Minibinder mutations against a JAB domain-containing protein

The target was a JAB domain-containing protein from the FCB group of bacteria, possibly a single domain of it. The binder was a 68-residue minibinder. All structures and binding effects described here were computed, and none was measured.

Target sequence: MIVLPAGLRGMMSAVWIQNNRHWDELAGQNTLTQLLGTGKPTQREYLGCLAGEVTNDTLWVRELLAAADLKQLQFAVAGNCDQVDHFVGTWHTHPYRAGPDGRALKEPGLSALDLETFASARDLVTLVMWDMDSIDVAAKAPDGSVRHPVPLSPR

Starting binder sequence: MKLLDEFSFRFNGKRHIVEIYEKEGDKPTLILISIEEDEDGNKTENKYTTEDEDFYDFVIKVVRKLIQ

Predicted starting complex, target first:
């Protein structure tokens, strides 16, 4: 069972919004910041580190930390969590992308590559926030096998 | 006052320790207390208050200011 505090979920939403500003502005029509170049497109993936603890069969996420050496691209992200005390996993975001008719397209859930990377990592849990209110979760069973999807327990 | 949530995060070289309370009254009041600690150990306390607002909307609004 995975427990994510409501406040940390709210923070994940805020980070998702911050890294999806381009599409927020386009959904609200044209924006002067794009024309002036001062509002750089921030439609990019974000990766962060999860610290917490495991007691019995429950994984508790306690803290979100910035990854070291973070490199953000529109549909890829890399970072380092090696120095995180009480590391339990990672999370990242999927920004919207442009559809063929100019509508925003969502990228729901963990991709096959996300799951393959997770399977070989030391992470016990990984999450993707793919919309302001939408999270997909994978976790490792005690035998190391990947479980996906995994529900989050409400607090 | 009742503690609703407590968590921390580290962004932009600062650690943020957040506590969120509900104060009973005619209308529910949410109080968010944020302690920011910089790399030198200096602490700054901020308090945010709202009435009749959804918990998630309030958290998102405040946290967006904190990670700016």
């Amino acid at each position: 069972m995975i427990v994510l505090p409501a406040g940390l979920r709210g923070m994940m939403s805020a980070v998702w919004i911050q890294n999806n500003r381009h599409w927020d502005e386009l959904a609200g029509q044209n924006t002067l910041t794009q024309l002036l170049g001062t509002g750089k497109p921030t439609q990019r993936e974000y990766l962060g580190c999860l610290a917490g603890e495991v007691t019995n069969d429950t994984l508790w996420v306690r803290e979100l930390l910035a990854a070291a050496d973070l490199k953000q691209l529109q549909f890829a992200v890399a970072g380092n969590c090696d120095q995180v005390d009480h590391f339990v996993g990672t999370w990242h975001t999927h920004p919207y992308r442009a559809g063929p008719d100019g509508r925003a397209l969502k990228e729901p859930g963990l991709s096959a590559l996300d799951l393959e990377t997770f399977a070989s990592a030391r992470d016990l849990v990984t999450l993707v926030m793919w919309d302001m209110d939408s999270i997909d979760v994978a976790a490792k069973a005690p035998d190391g096998s990947v479980r996906h999807p995994v529900p989050l327990s409400p607090r | 006052m009742k503690l609703l949530d407590e968590f921390s995060f580290r962004f932009n070289g600062k650690r943020h320790i957040v506590e969120i309370y509900e104060k009973e009254g005619d209308k529910p009041t949410l109080i968010l207390i944020s302690i920011e600690e910089d790399e030198d150990g200096n602490k700054t306390e901020n308090k945010y208050t709202t009435e009749d607002e959804d918990f998630y909307d309030f958290v998102i609004k405040v946290v967006r200011k904190l990670i700016q």

The site on the target consisted of a helix running from Ala6 to Gln18 and a strand from Arg62 to Leu65, with nearby loop residues such as Tyr46, Ala66 and Arg155. In the starting design, the binder's first strand paired with the target strand and laid Phe7, Phe9 and Phe11 against the target helix. The binder's own helix met that helix through residues between Phe55 and Ile67. Each mutant was made from the best design so far and compared with it.

1. R64L came out ahead in the prediction and was carried forward. In the binder's helix, Arg64 had rested against target Ala14 and Ile17, whereas Leu64 met Ala14 and Gln18. The arginine had made no salt bridge with the target, so a compact hydrophobic side chain probably suited this largely nonpolar patch better.

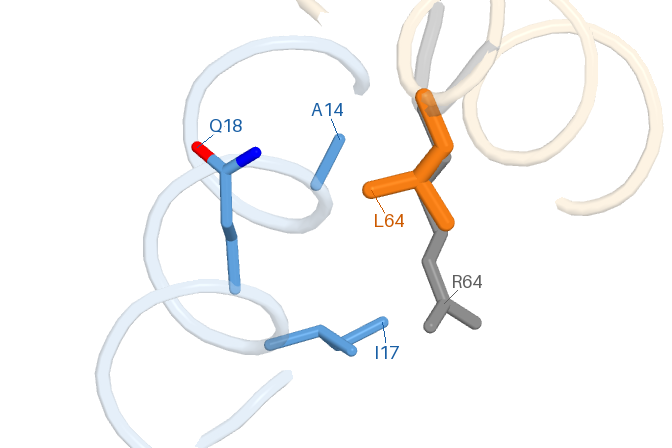
R64L beside target Ala14, Ile17 and Gln18, with the old side chain in gray, the new one in orange and target residues in blue. Throughout, dashed lines are the polar contacts of just the one model drawn; only those that persist from model to model count as bonds in the text.

2. With F55T, predicted binding was much weaker, and the mutation was dropped. Phe55, in the binder's helix, had covered target Ala6 and Gly7, and with threonine there the complex could not be modelled reliably. Such small target residues leave a flat surface, which a short, polar side chain may be unable to cover.

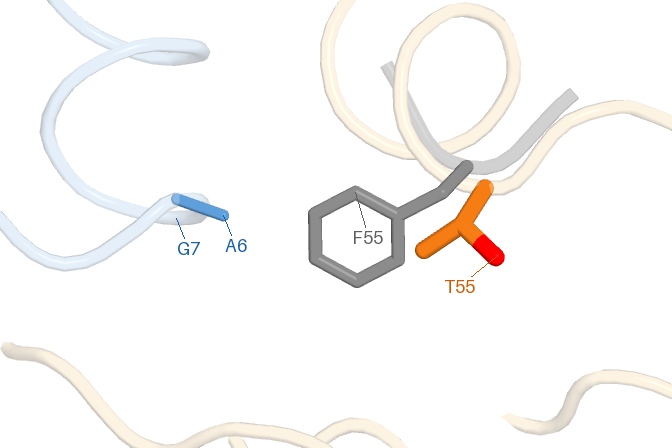
F55T with target Ala6 and Gly7.

3. F55L ranked far worse, so Phe55 stayed. Leucine kept the position hydrophobic, yet it too gave no dependable binding arrangement. Together, the two substitutions suggest that the size or flat shape of the ring mattered over target Ala6 and Gly7, or perhaps within the binder's own fold.

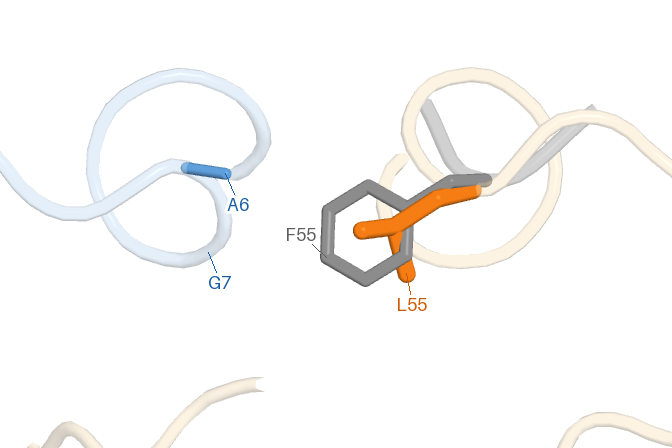
F55L with target Ala6 and Gly7.

4. Computed binding went up sharply with D5S, which joined R64L in the best design so far. Asp5, on the binder's first strand, had touched target Pro5 and hydrogen-bonded to the backbone of Ala6 and Gly7. Its starting salt bridge to target Arg155 was already absent by then. Ser5 kept only the bond to Gly7, so the contacts do not explain the gain. A small neutral hydroxyl may cost less to shield from water than a carboxylate.

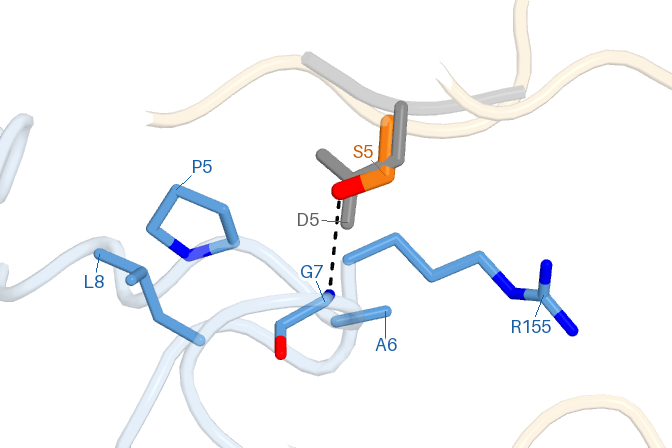
D5S with target Pro5, Ala6, Gly7, Leu8 and Arg155.

5. V63A ranked better and was kept as well. Val63, in the binder's helix, had lain against target Met11 and Ala14, while the smaller Ala63 touched only Met11. Elsewhere, binder Phe7 gained contact with Met11, and binder Ile67 with Ala14 and Val15. Removing bulk here may have let the neighbouring side chains settle closer to the target helix.

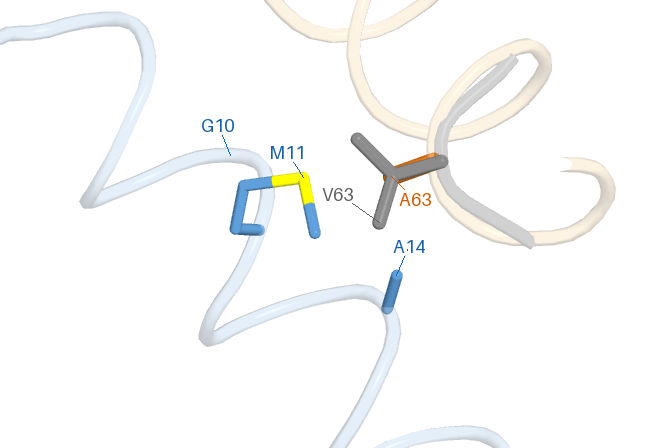
V63A with target Gly10, Met11 and Ala14.

6. S8D came out far behind in the prediction and was discarded. Binder Ser8 had paired its backbone with target Arg62 and Leu64, and its side chain had touched and hydrogen-bonded to Glu63. The mutant could not be placed on the target with confidence. Aspartate probably put a repelling negative charge beside Glu63, right where the strands joined.

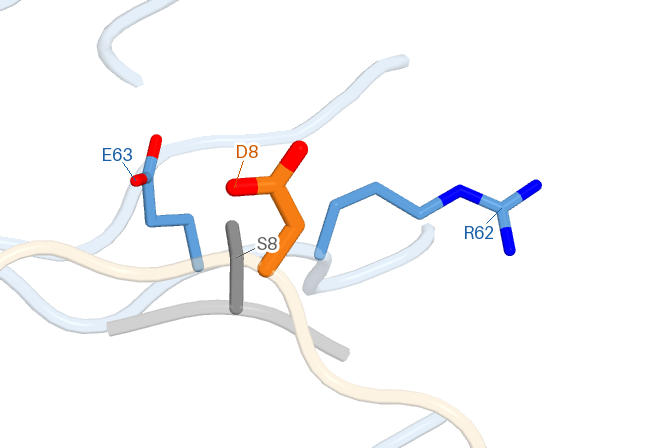
S8D laid onto the earlier design's pose, with target Arg62 and Glu63.

7. F9H made predicted binding much weaker and was not kept. Phe9, on the binder's first strand, had nestled against Met11 of the target helix and Leu64 of the target strand. With histidine, no trustworthy complex emerged. Its smaller, polar ring was likely a poor match for these hydrophobic neighbours.

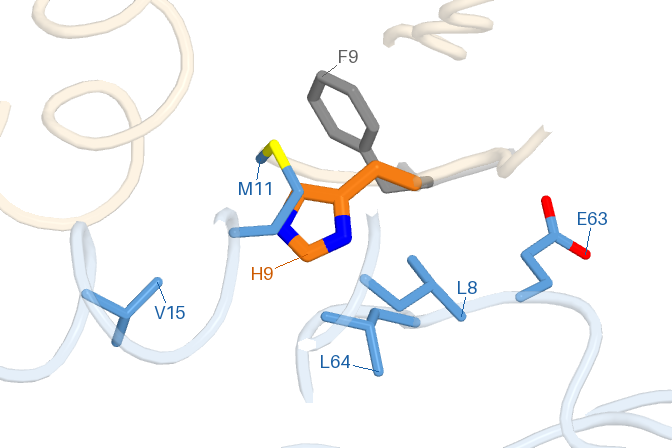
F9H laid onto the earlier design's pose, with target Leu8, Met11, Val15, Glu63 and Leu64.

8. For F7M, computed binding went down steeply, and the binder retained Phe7. The ring had touched target Gly7, Leu8 and Met11, but methionine reached only Gly7 and Leu8. Binder Ser8 also lost its backbone bond to target Arg62, and binder Val59 came away from Gly7. The ring may therefore have helped to seat both the binder's strand and its helix.

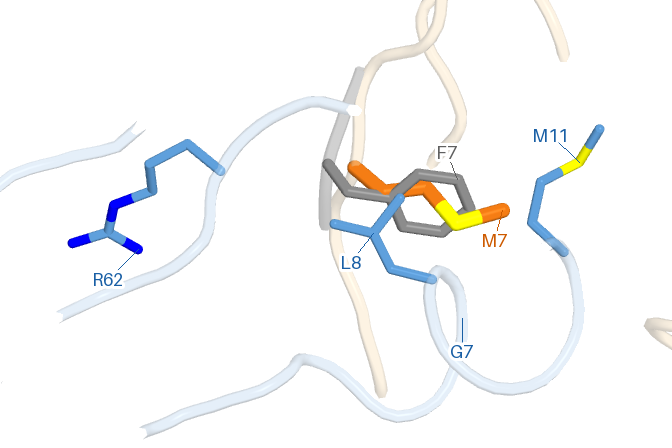
F7M with target Gly7, Leu8, Met11 and Arg62.

9. R10Y ranked worse and was set aside. Arg10, on the binder's first strand, had formed a salt bridge with target Glu63, lain along Glu63 and Leu65, and made backbone bonds to Leu64 and Ala66. Tyr10 preserved only the Leu64 bond and the Leu65 contact, and binder Phe11 lost touch with target Val15. Losing the charge pair and part of the strand pairing probably accounted for the decline.

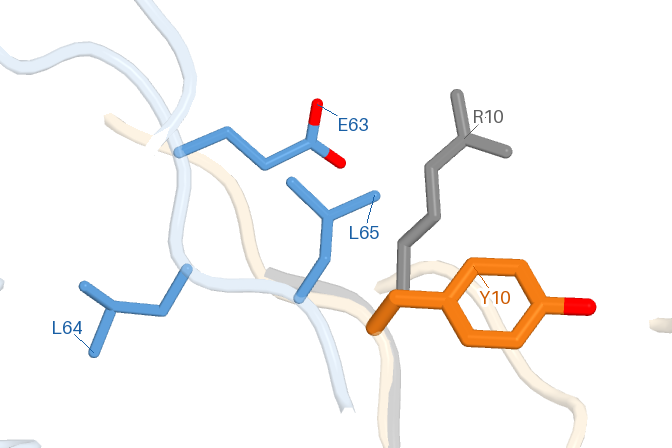
R10Y with target Glu63, Leu64 and Leu65.

10. Predicted binding was far weaker with F9K, which left Phe9 in place. Lysine put a charge where the binder's ring had met target Met11 and Leu64, and the model found no convincing way to dock the mutant. As with histidine, the likely problem was a polar group in a hydrophobic recess.

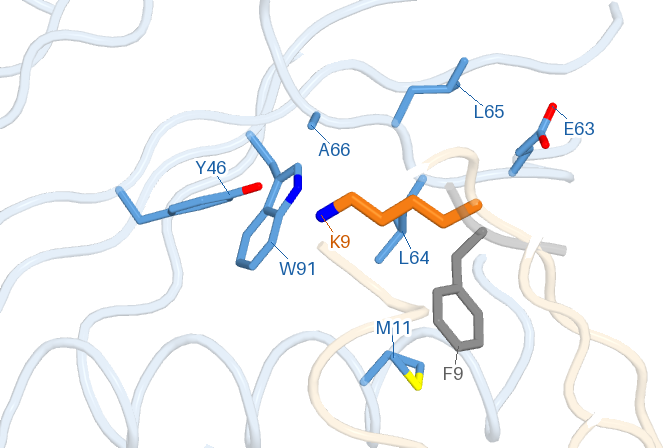
F9K laid onto the earlier design's pose, with target Met11, Tyr46, Glu63, Leu64, Leu65, Ala66 and Trp91.

11. F7V came out well behind in the prediction and was not adopted. Binder Val7 still touched target Gly7 and Leu8 and picked up Pro5, but it fell short of Met11. The backbone bond from binder Ser8 to target Arg62 disappeared again, as did the contact of binder Val59 with target Gly7. Valine generally suits strands, but that apparently could not make up for the missing ring.

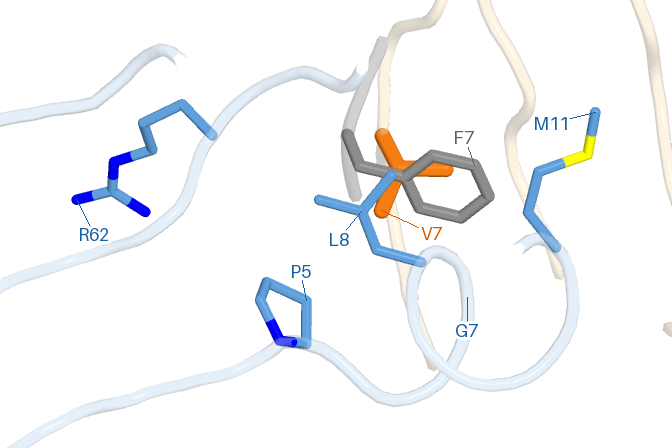
F7V with target Pro5, Gly7, Leu8, Met11 and Arg62.

12. With I20F, computed binding went down a long way, so Ile20 remained. This residue, on the binder's second strand, had only grazed target Gly7, yet the mutant had no reliable placement on the target. So slight a contact does not explain the result. The larger ring may have crowded the binder's core or the residues facing the target.

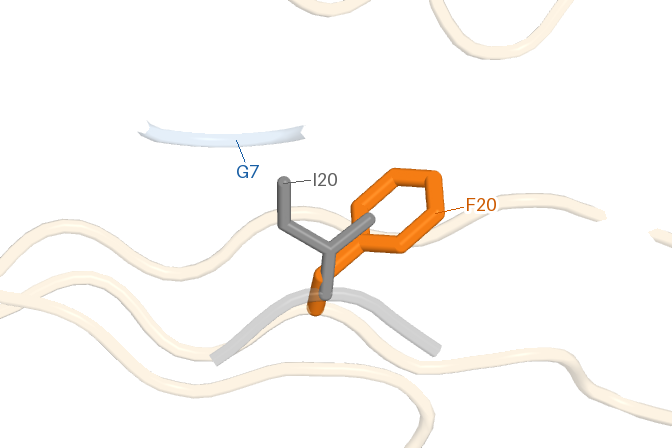
I20F with target Gly7.

13. R10W weakened predicted binding, and the binder kept Arg10. Tryptophan held on to more than tyrosine had: it touched target Glu63 and Leu65, hydrogen-bonded to Glu63 and kept the backbone bond to Leu64. Both aromatic replacements, however, lacked the Glu63 salt bridge and the backbone bond to Ala66, which suggests that these interactions gave arginine its advantage.

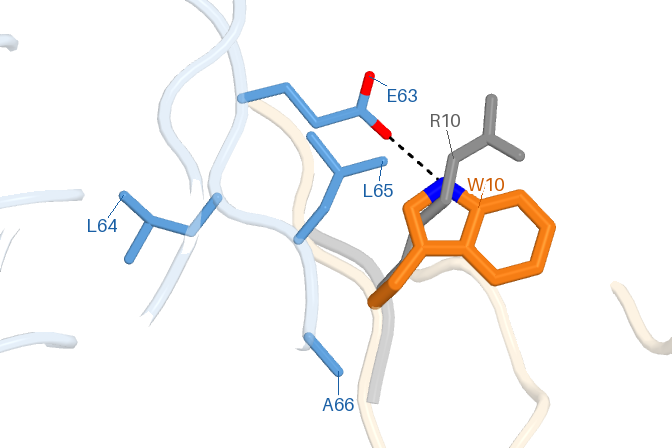
R10W with target Glu63, Leu64, Leu65 and Ala66.

14. F7L ranked much worse and was dropped. With leucine in place of the binder's ring over target Gly7, Leu8 and Met11, the modelled complex was too uncertain to interpret. Even a fairly large hydrophobic side chain seemed unable to stand in for phenylalanine.

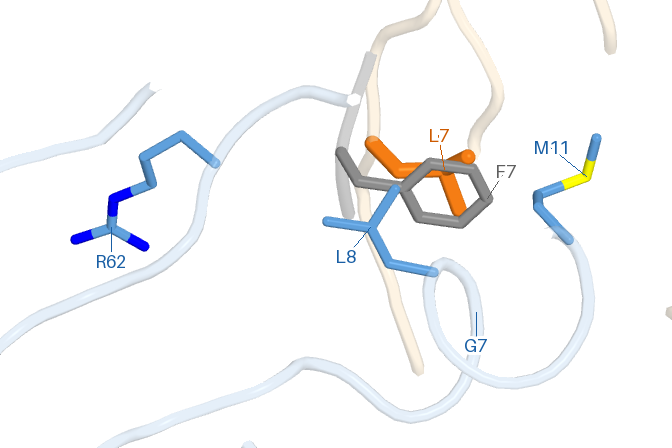
F7L with target Gly7, Leu8, Met11 and Arg62.

15. R15H left predicted binding about the same and was not carried forward. Arg15, on the binder's second strand, had formed a salt bridge with target Glu63, and His15 made a hydrogen bond to it instead. A charge here may have been dispensable because binder Arg10 already paired with that glutamate.

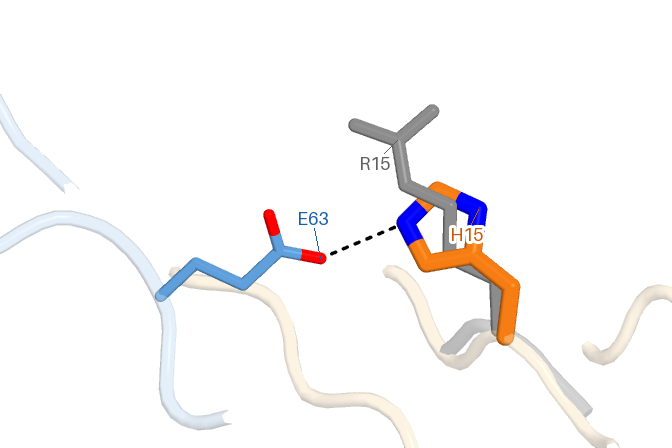
R15H with target Glu63.

16. F7A came out behind in the prediction, so Phe7 stayed. Binder Ala7 touched target Gly7 and Leu8 but not Met11. As with methionine and valine, binder Ser8 lost its bond to target Arg62 and binder Val59 lost contact with Gly7. The setback was milder than with any of the larger replacements, a difference the contacts do not explain.

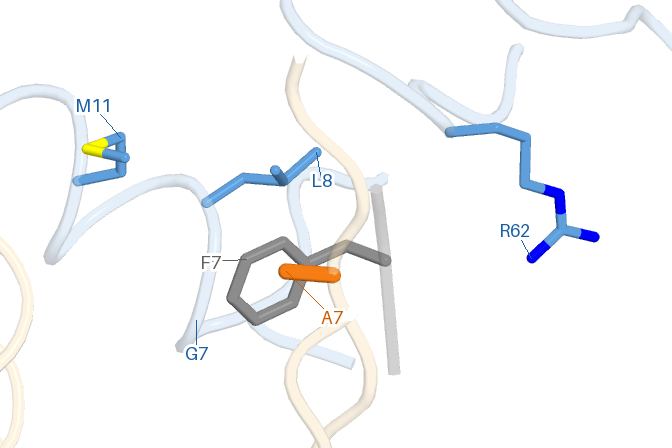
F7A with target Gly7, Leu8, Met11 and Arg62.

The best design overall was D5S/V63A/R64L. It ranked far better than the starting design, and its interface was predicted with confidence.

Final binder sequence: MKLLSEFSFRFNGKRHIVEIYEKEGDKPTLILISIEEDEDGNKTENKYTTEDEDFYDFVIKVALKLIQ

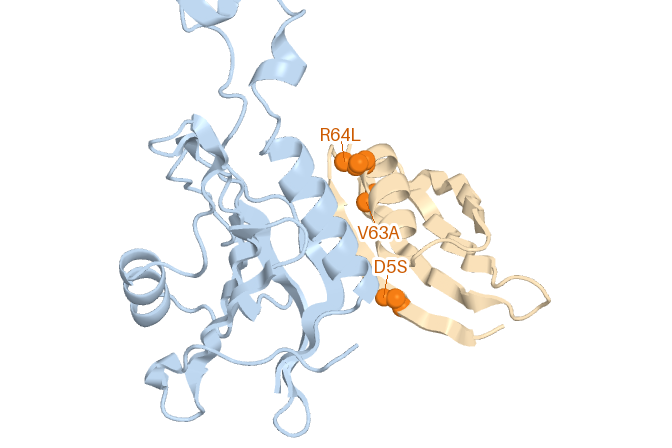
The whole final complex, with the target in pale blue, the binder in pale orange and the side chains changed by D5S/V63A/R64L as orange spheres.

Against this target, the predictions favored a binder that paired a strand with target Arg62 to Ala66 and covered the adjacent helix with hydrophobic side chains. Phenylalanine was preferred at binder position 7 (on target Gly7, Leu8 and Met11), position 9 (on Met11 and Leu64) and position 55 (on Ala6). Around target Glu63, the preferred binder residues were a small hydrogen-bonding Ser8 and a positively charged Arg10, while position 15 accepted arginine or histidine. Along the target helix, the predictions favored a neutral Ser5, a small Ala63 and a hydrophobic Leu64 in the binder. Binder Phe11, Tyr56, Val59, Ile60 and Ile67 also made contact but were never varied.

The changes to avoid, by these predictions, were nonaromatic side chains at binder positions 7 and 55, polar or charged ones at 9, an acid at 8, aromatic replacements for Arg10, and a bulky ring at 20.